The target is a DUF3293 domain-containing protein from Acidobacteriota.

Target sequence: MRCCRRPGTTSLRAELLAAYRRTEYRVDDAGYALVLRVGVPSEQLRRCHDAFGVTCSAFITAWNPRSTPTPREQNDLAMTRLEQALAAPGCRWLRGEGVDPEEEWPGEPSVLVLGLDEAAALAIARRFDQYAIVWSGADATPRLVMA

Starting binder: SPDELADGSAPAIFIRILLEAIELQDEGASKEEVLAVLRRYAEQYKGAKKTSRLVQRLIRVVEAMQ

Here is the predicted structure of the unmutated complex.
């Protein structure tokens, strides 16, 4: 069990995982309404995958590269660049947002990219200086993947 | 303003600080050394309500560690 090698130092890592597990990865676009959570299988996501003829998807943002506070205009430009980067592989995507329901700020604009395999999703995350993405495979269970 | 920008980016700042604290711990920093870093962030963001609240949560987590 590789994840079990750090029993005495897990409180901060548990807080990191808890932050991602608290986050709702919401999609409301093109007639699809999804609320995804890390580690929770989603029948709605499975049906979305089926409807688009794919077996995987990646929830990605370009906001706040390197988790650094970034002005809205620059963040919006970064999202435009992300959408442009997705055009080359021909990926379809749906608009979404990452929301912490315990906090009172606006959600973080994001995209659910349909049919993007894990390696390609990580390459995009690194290109846009993101520490993590949420990737779902054939079991439609969103997983936190560190870049 | 700097306080408004910080609060508008509070989730991003929280993750960055948390990752920094994890890295310090992985590199062998003591509990006291990690707390010192977190307390400097708490001072830096004391005018940013949301960010300060999140940093204070990390301080409480570290204070509770063995």
């Amino acid at each position: 069990m590789r994840c079990c090698r750090r029993p005495g130092t897990t409180s901060l890592r548990a807080e990191l995982l808890a932050a991602y597990r608290r986050t709702e990865y919401r999609v409301d676009d093109a007639g699809y309404a999804l609320v995804l959570r890390v580690g929770v299988p989603s029948e709605q996501l499975r049906r979305c995958h089926d409807a688009f003829g794919v077996t995987c998807s990646a929830f990605i943002t370009a906001w706040n590269p390197r988790s650094t506070p970034t002005p809205r205009e620059q963040n919006d430009l970064a999202m435009t660049r992300l959408e442009q980067a997705l055009a080359a592989p021909g990926c379809r995507w749906l608009r979404g947002e990452g929301v912490d329901p315990e906090e009172e700020w606006p959600g973080e604009p994001s995209v659910l990219v349909l049919g993007l395999d894990e390696a390609a999703a990580l390459a995009i995350a690194r290109r846009f200086d993101q520490y993590a993405i949420v990737w779902s495979g054939a079991d439609a269970t969103p997983r936190l993947v560190m870049a | 303003s700097p306080d408004e920008l910080a609060d508008g980016s509070a989730p991003a700042i929280f993750i960055r600080i948390l990752l920094e604290a994890i890295e310090l711990q992985d590199e062998g920093a003591s509990k006291e050394e990690v707390l010192a870093v977190l307390r400097r962030y708490a001072e830096q963001y004391k005018g940013a309500k949301k960010t300060s609240r999140l940093v204070q949560r990390l301080i409480r987590v570290v204070e509770a560690m063995q």

All structures and outcomes here are computed predictions, not measurements.

Q: Do A12Y, I15T and L18F leave predicted affinity intact relative to the starting binder, our initial reference?

A: No, predicted affinity drops sharply. In the binder's first helix, Ala12 originally rests against target Asn64 and Ser67, while binder Ile15 and Leu18 share target Leu16. The candidate cannot be placed reliably, so crowding by the new rings is only a guess.

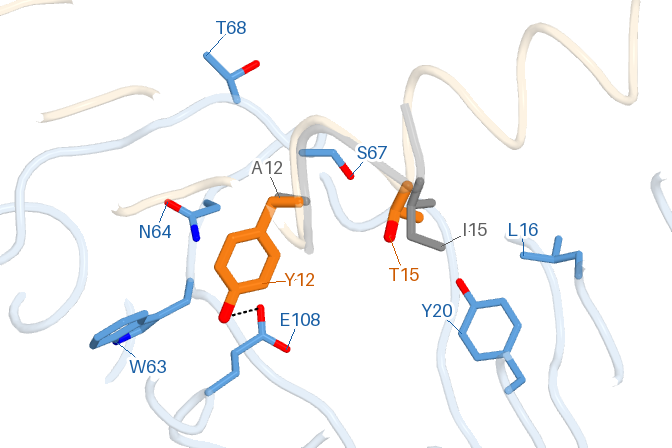
A12Y and I15T near target Leu16, Tyr20 and Asn64, with old side chains gray, new ones orange and target residues blue. Each close-up shows one of several predicted models, with close polar atoms joined by dashes; the discussion ignores those that don't recur across predictions.

Q: What are I15V and R53K likely to do to binding?

A: Likely diminish it. The binder shifts, and its position 15 trades target Leu16 and Tyr20 for Ala19 and Leu144. In the third helix, Lys53 keeps arginine's charge but loses its salt bridge to target Glu103.

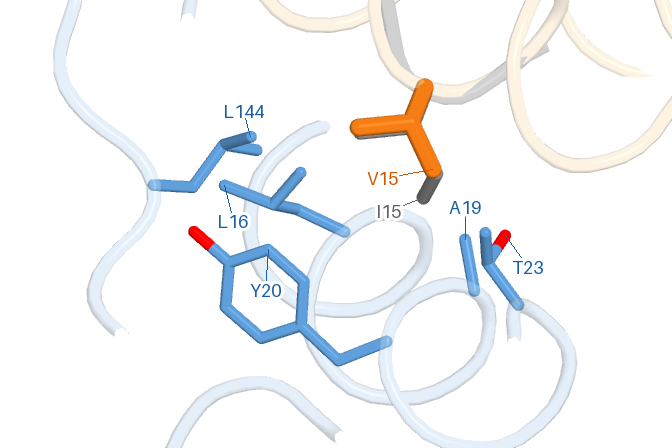
I15V near target Leu16, Ala19 and Leu144, with the old binder overlaid on the new pose.

Q: How does the candidate with P11F and K50L fare against the reference?

A: It is predicted to fare better and becomes the reference. Both positions still contact target Trp105, and binder Leu50 also reaches target Glu104. Phenylalanine and leucine plausibly offer the tryptophan ring more nonpolar surface.

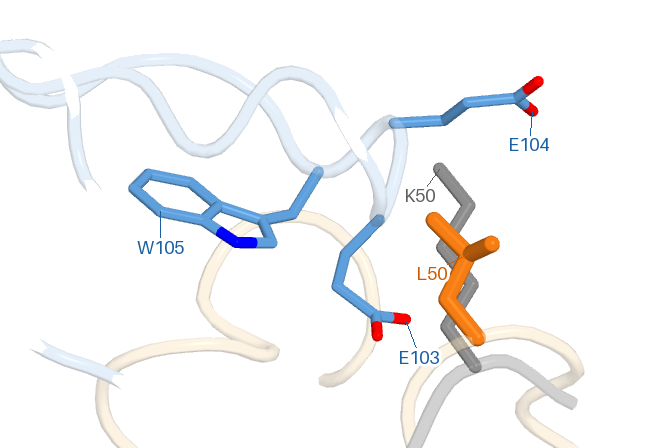
K50L beside target Glu103, Glu104 and Trp105.

Q: Do L18D, D26N and L58I preserve predicted affinity?

A: No, it falls steeply in the prediction, and no dependable pose emerges. L18D puts a negative charge where leucine met target Leu12, Leu16 and acidic Glu15, while D26N removes the charge paired with target Arg13. Either could be costly. Binder Leu58 only grazed the target beforehand.

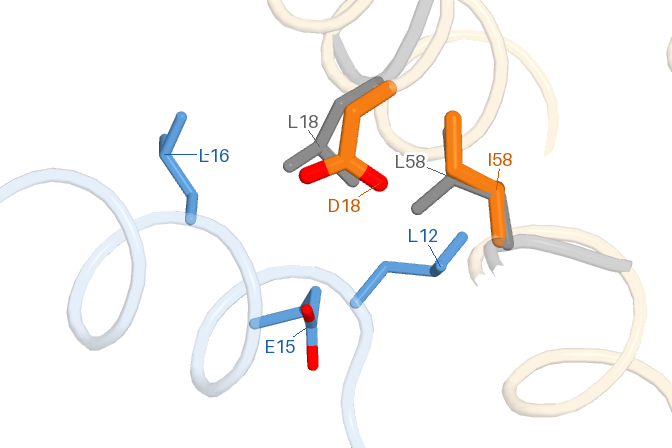
L18D and L58I, overlaid on the earlier pose, near target Leu12, Glu15 and Leu16.

Q: What is the likely effect of G8Q and S9G on binding?

A: They likely enhance it, and both are kept. Binder Gln8 merely brushes the target loop around Pro71, and binder Gly9 gives up serine's hydrogen bond to target Asn64. Neither explains the gain, though new packing elsewhere, including binder Met65 against target Ser11 and Leu12, may contribute.

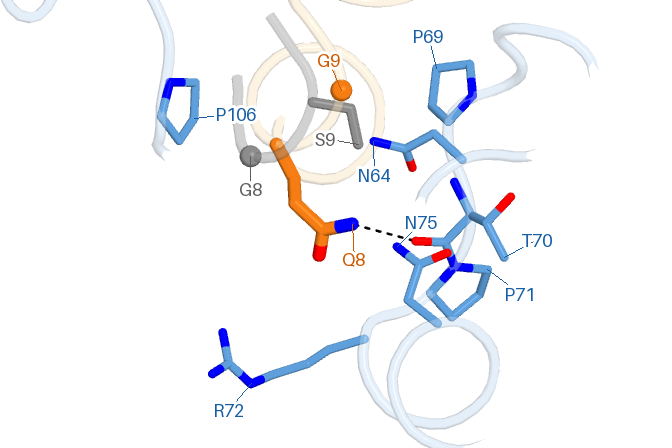
G8Q and S9G near target Asn64, Pro69 and Pro71.

Q: Briefly, how does the candidate with D26E and Y41H compare with the reference?

A: It is predicted to fare worse. Binder Glu26 retains the salt bridge to target Arg13 and adds contact with Thr9. Position 41, in the binder's second helix, has no lasting target contact before or after, so the interface offers no clear explanation.

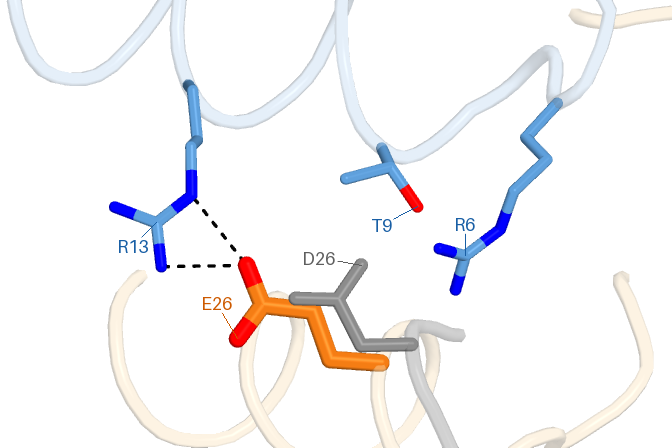
D26E with target Arg6, Thr9 and Arg13.

Q: Do L19D, A21L and L58Q leave affinity intact?

A: Yes, predicted affinity is about the same, and the reference stays. Binder Asp19 keeps leucine's contact with target Tyr131 but not Leu16. Binder Leu21 settles against target Leu12 as binder Leu18 leaves it, perhaps an even trade. Binder Gln58 only skims the surface.

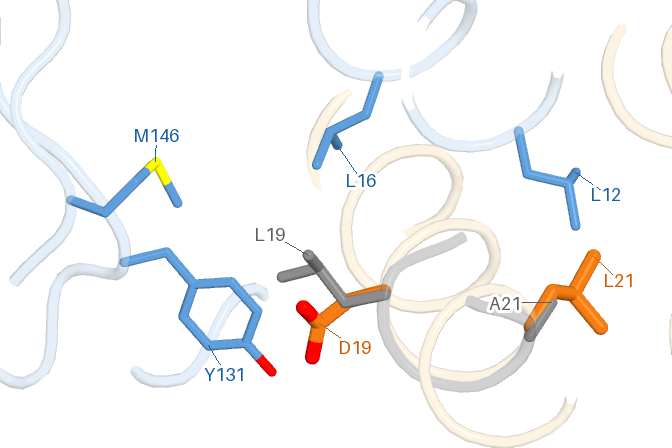
L19D and A21L near target Leu12, Leu16 and Tyr131.

Q: What are R57Y and L58I likely to do to binding?

A: Likely little, so neither is kept. Binder Arg57 pairs with target Glu104 but sits near positively charged Arg22. Tyrosine exchanges both attraction and repulsion for a hydrogen bond and packing with target Glu15, which may balance out. Binder Ile58 scarcely reaches target Leu12.

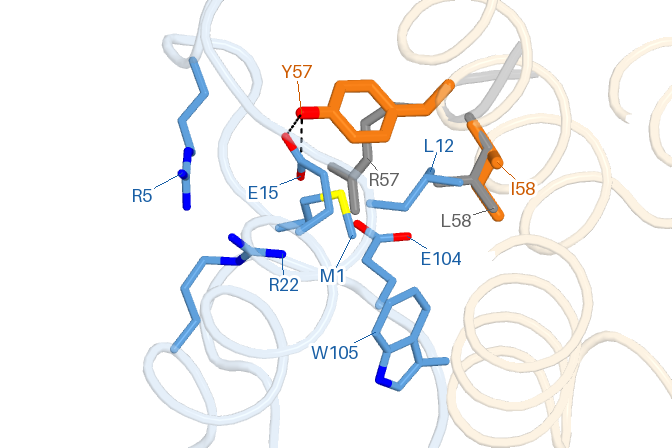
R57Y and L58I near target Leu12, Glu15, Arg22 and Glu104.

Q: How does the candidate carrying A12N and M65V fare?

A: It is predicted to fare far worse, although binder Asn12 adds hydrogen bonds to target Asn64 and Glu108. These may not repay the cost of stripping water from an amide. Binder position 65 also exchanges target Gly8, Ser11 and Leu12 for Pro7, so the blame cannot be assigned.

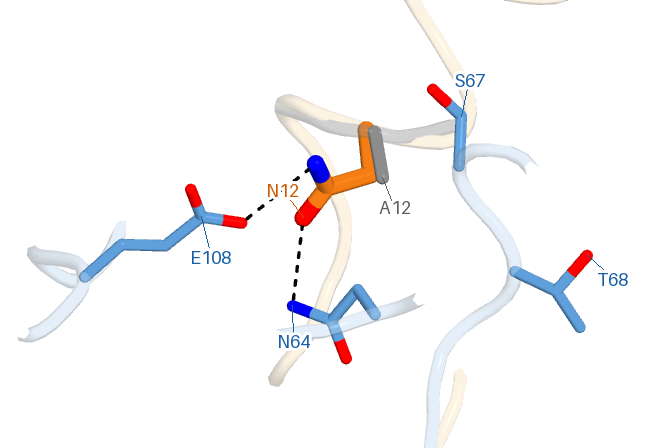
A12N among target Asn64, Ser67 and Glu108.

Q: Is affinity unchanged by I15V, D26E and M65Q?

A: No, predicted affinity increases, making this the reference. Binder Val15 keeps target Leu16 but loses Tyr20, binder Glu26 still pairs with target Arg13, and binder Gln65 retains packing only with target Ser11. These contacts do not explain the gain. I15V and D26E each appeared in a losing candidate, a reminder that a group's result is no verdict on its members.

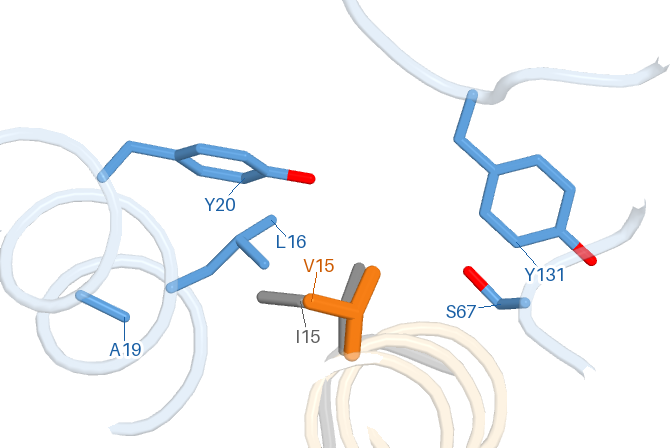
I15V near target Leu16, Ala19 and Tyr20.

Q: How are L18M, A21G and Q66P likely to affect binding?

A: They likely enhance it, and all three carry forward. Binder Met18 holds target Glu15 and Leu16 but releases Leu12, which binder Leu58 now contacts. Flexible methionine may let the helices settle more comfortably. Binder position 21 remains marginal to the interface, and position 66 stays outside it.

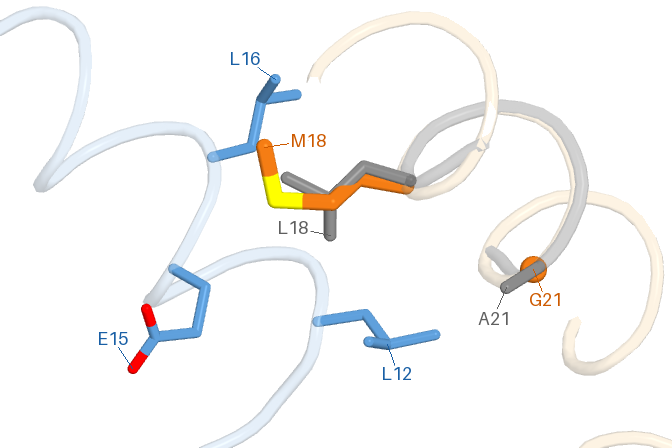
L18M and A21G beside target Leu12, Glu15 and Leu16.

Q: How does the candidate with D7A, Q25R and Q65R compare with the reference?

A: It is predicted to fare much worse. The arginines reach target Gly8, Thr9 and Ser11, and binder position 7 stays peripheral, but binder Leu58 and Val61 lose target Leu12 and Thr10, respectively. Disturbed third-helix packing or the more positive charge may be responsible.

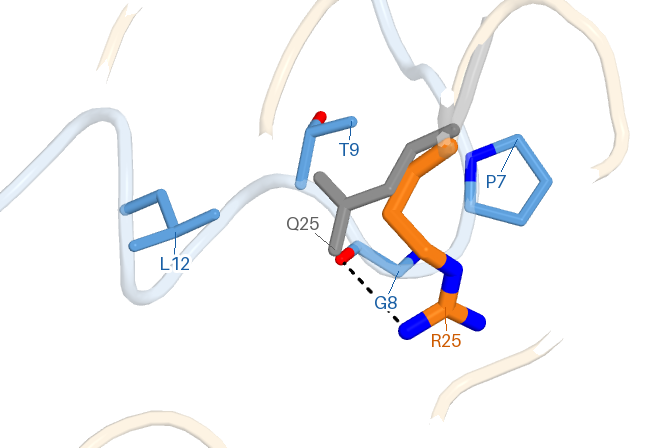
Q25R near target Gly8, Thr9 and Leu12.

Q: Do F14Y and L58K leave affinity intact?

A: No, predicted affinity drops greatly. Binder Phe14 spans target Ala19 and Trp105, whereas tyrosine contacts Leu16 and Ala19. Binder Lys58 forms a salt bridge with target Glu15 but forfeits leucine's packing against Leu12. The charge pair apparently cannot make up for the lost nonpolar contacts.

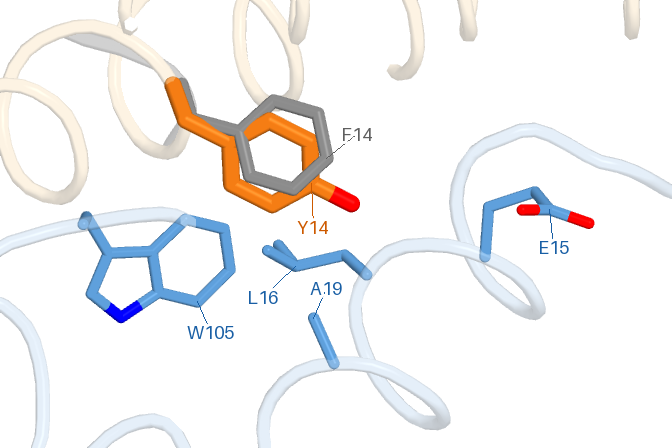
F14Y with target Leu16, Ala19 and Trp105.

Q: What are F14V and M18L likely to do to binding?

A: Likely diminish it greatly. Binder Val14 loses hold of the target, while binder Leu18 regains target Leu12. Since leucine served in earlier references, the missing phenyl ring is the stronger suspect, although it is not tested alone.

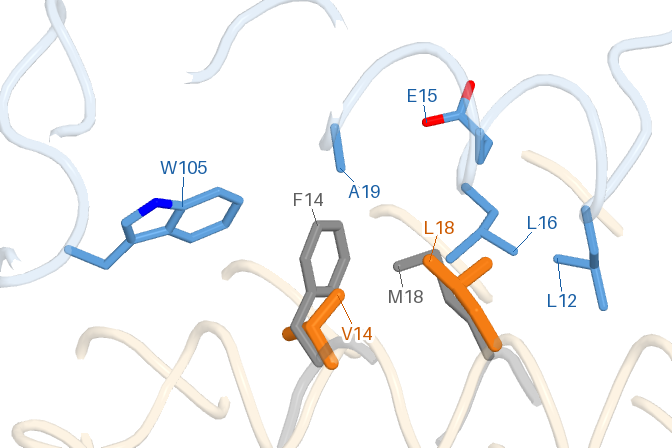
F14V and M18L near target Leu12, Leu16, Ala19 and Trp105.

Q: How does the candidate with A10F and M18F fare?

A: It is predicted to fare far worse. Binder Phe10 gains packing with target Glu103 and Trp105, and binder Phe18 adds target Leu12. However, binder Phe14 loses target Trp105, and binder Val15 and Leu19 lose target Leu16. The added rings may displace their neighbors.

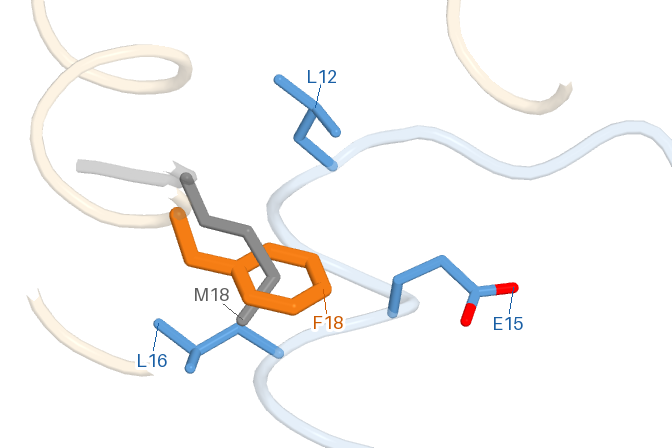
M18F beside target Leu12, Glu15 and Leu16.

Q: Do G21R, I22F and E26D preserve affinity?

A: No, predicted affinity falls sharply. Binder Arg21 gains a salt bridge to target Glu15, binder Phe22 adds target Leu16, and binder Asp26 still pairs with target Arg13. The extra bulk may unseat the helix: binder Arg16 loses its hydrogen bond to the backbone of target Ser67, and binder Val15 and Leu19 leave target Leu16.

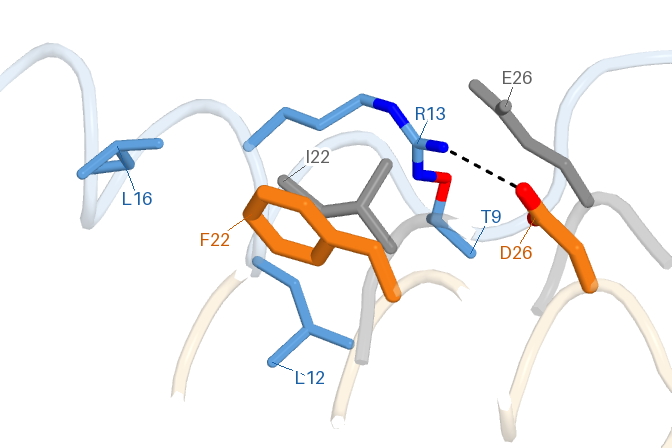
I22F and E26D near target Leu12, Arg13 and Leu16.

Q: What is the likely effect of A12V and I13L on binding?

A: Likely little, and the reference stands. Binder Val12 keeps target Asn64 and Ser67 and adds Pro69, which binder Leu13 contacts just as isoleucine did. This target loop seems to tolerate modest nonpolar swaps.

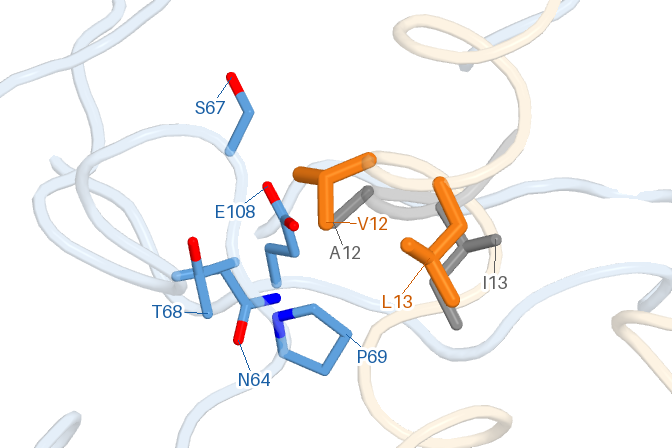
A12V and I13L near target Asn64, Ser67 and Pro69.

The best design carries G8Q, S9G, P11F, I15V, L18M, A21G, D26E, K50L, M65Q and Q66P. It is predicted to bind far better than the starting binder, with a confidently modelled interface.

Final sequence: SPDELADQGAFAIFVRIMLEGIELQEEGASKEEVLAVLRRYAEQYKGAKLTSRLVQRLIRVVEAQP

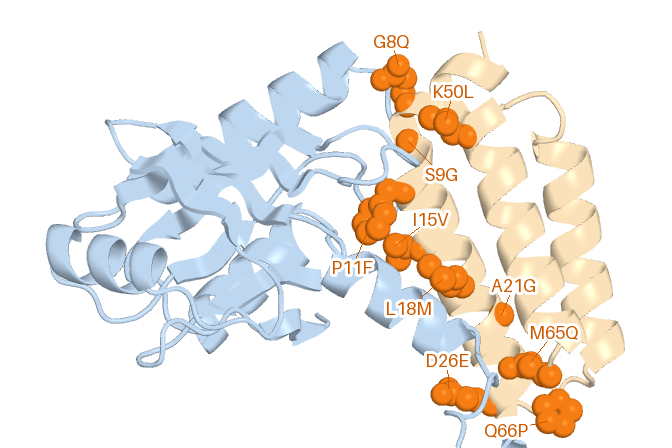
The final complex, with the target pale blue, the binder pale orange and side chains that differ from the start as orange spheres.

The predictions favor a largely nonpolar face built from the binder's first and third helices. Target Trp105 is met by aromatic binder Phe11 and Phe14, along with Leu54, while binder Leu50 covers neighboring target Pro106. The target helix bearing Leu12 and Leu16 suits nonpolar side chains without rings: binder Val15, Met18, Leu19, Ile22, Leu58, Val61 and Val62. The target loop from Asn64 to Pro69 accepts alanine or valine at binder position 12 and isoleucine or leucine at 13. Every reference also keeps binder Arg16, which in the final model hydrogen-bonds to the backbone of target Ser67, and an acid at binder position 26 for target Arg13.

Although the mutations come in groups, the predictions argue against replacing binder Phe14, placing aspartate or phenylalanine at 18, or putting tyrosine or asparagine at 12. They favor preserving the existing packing over adding bulk or salt bridges at its expense.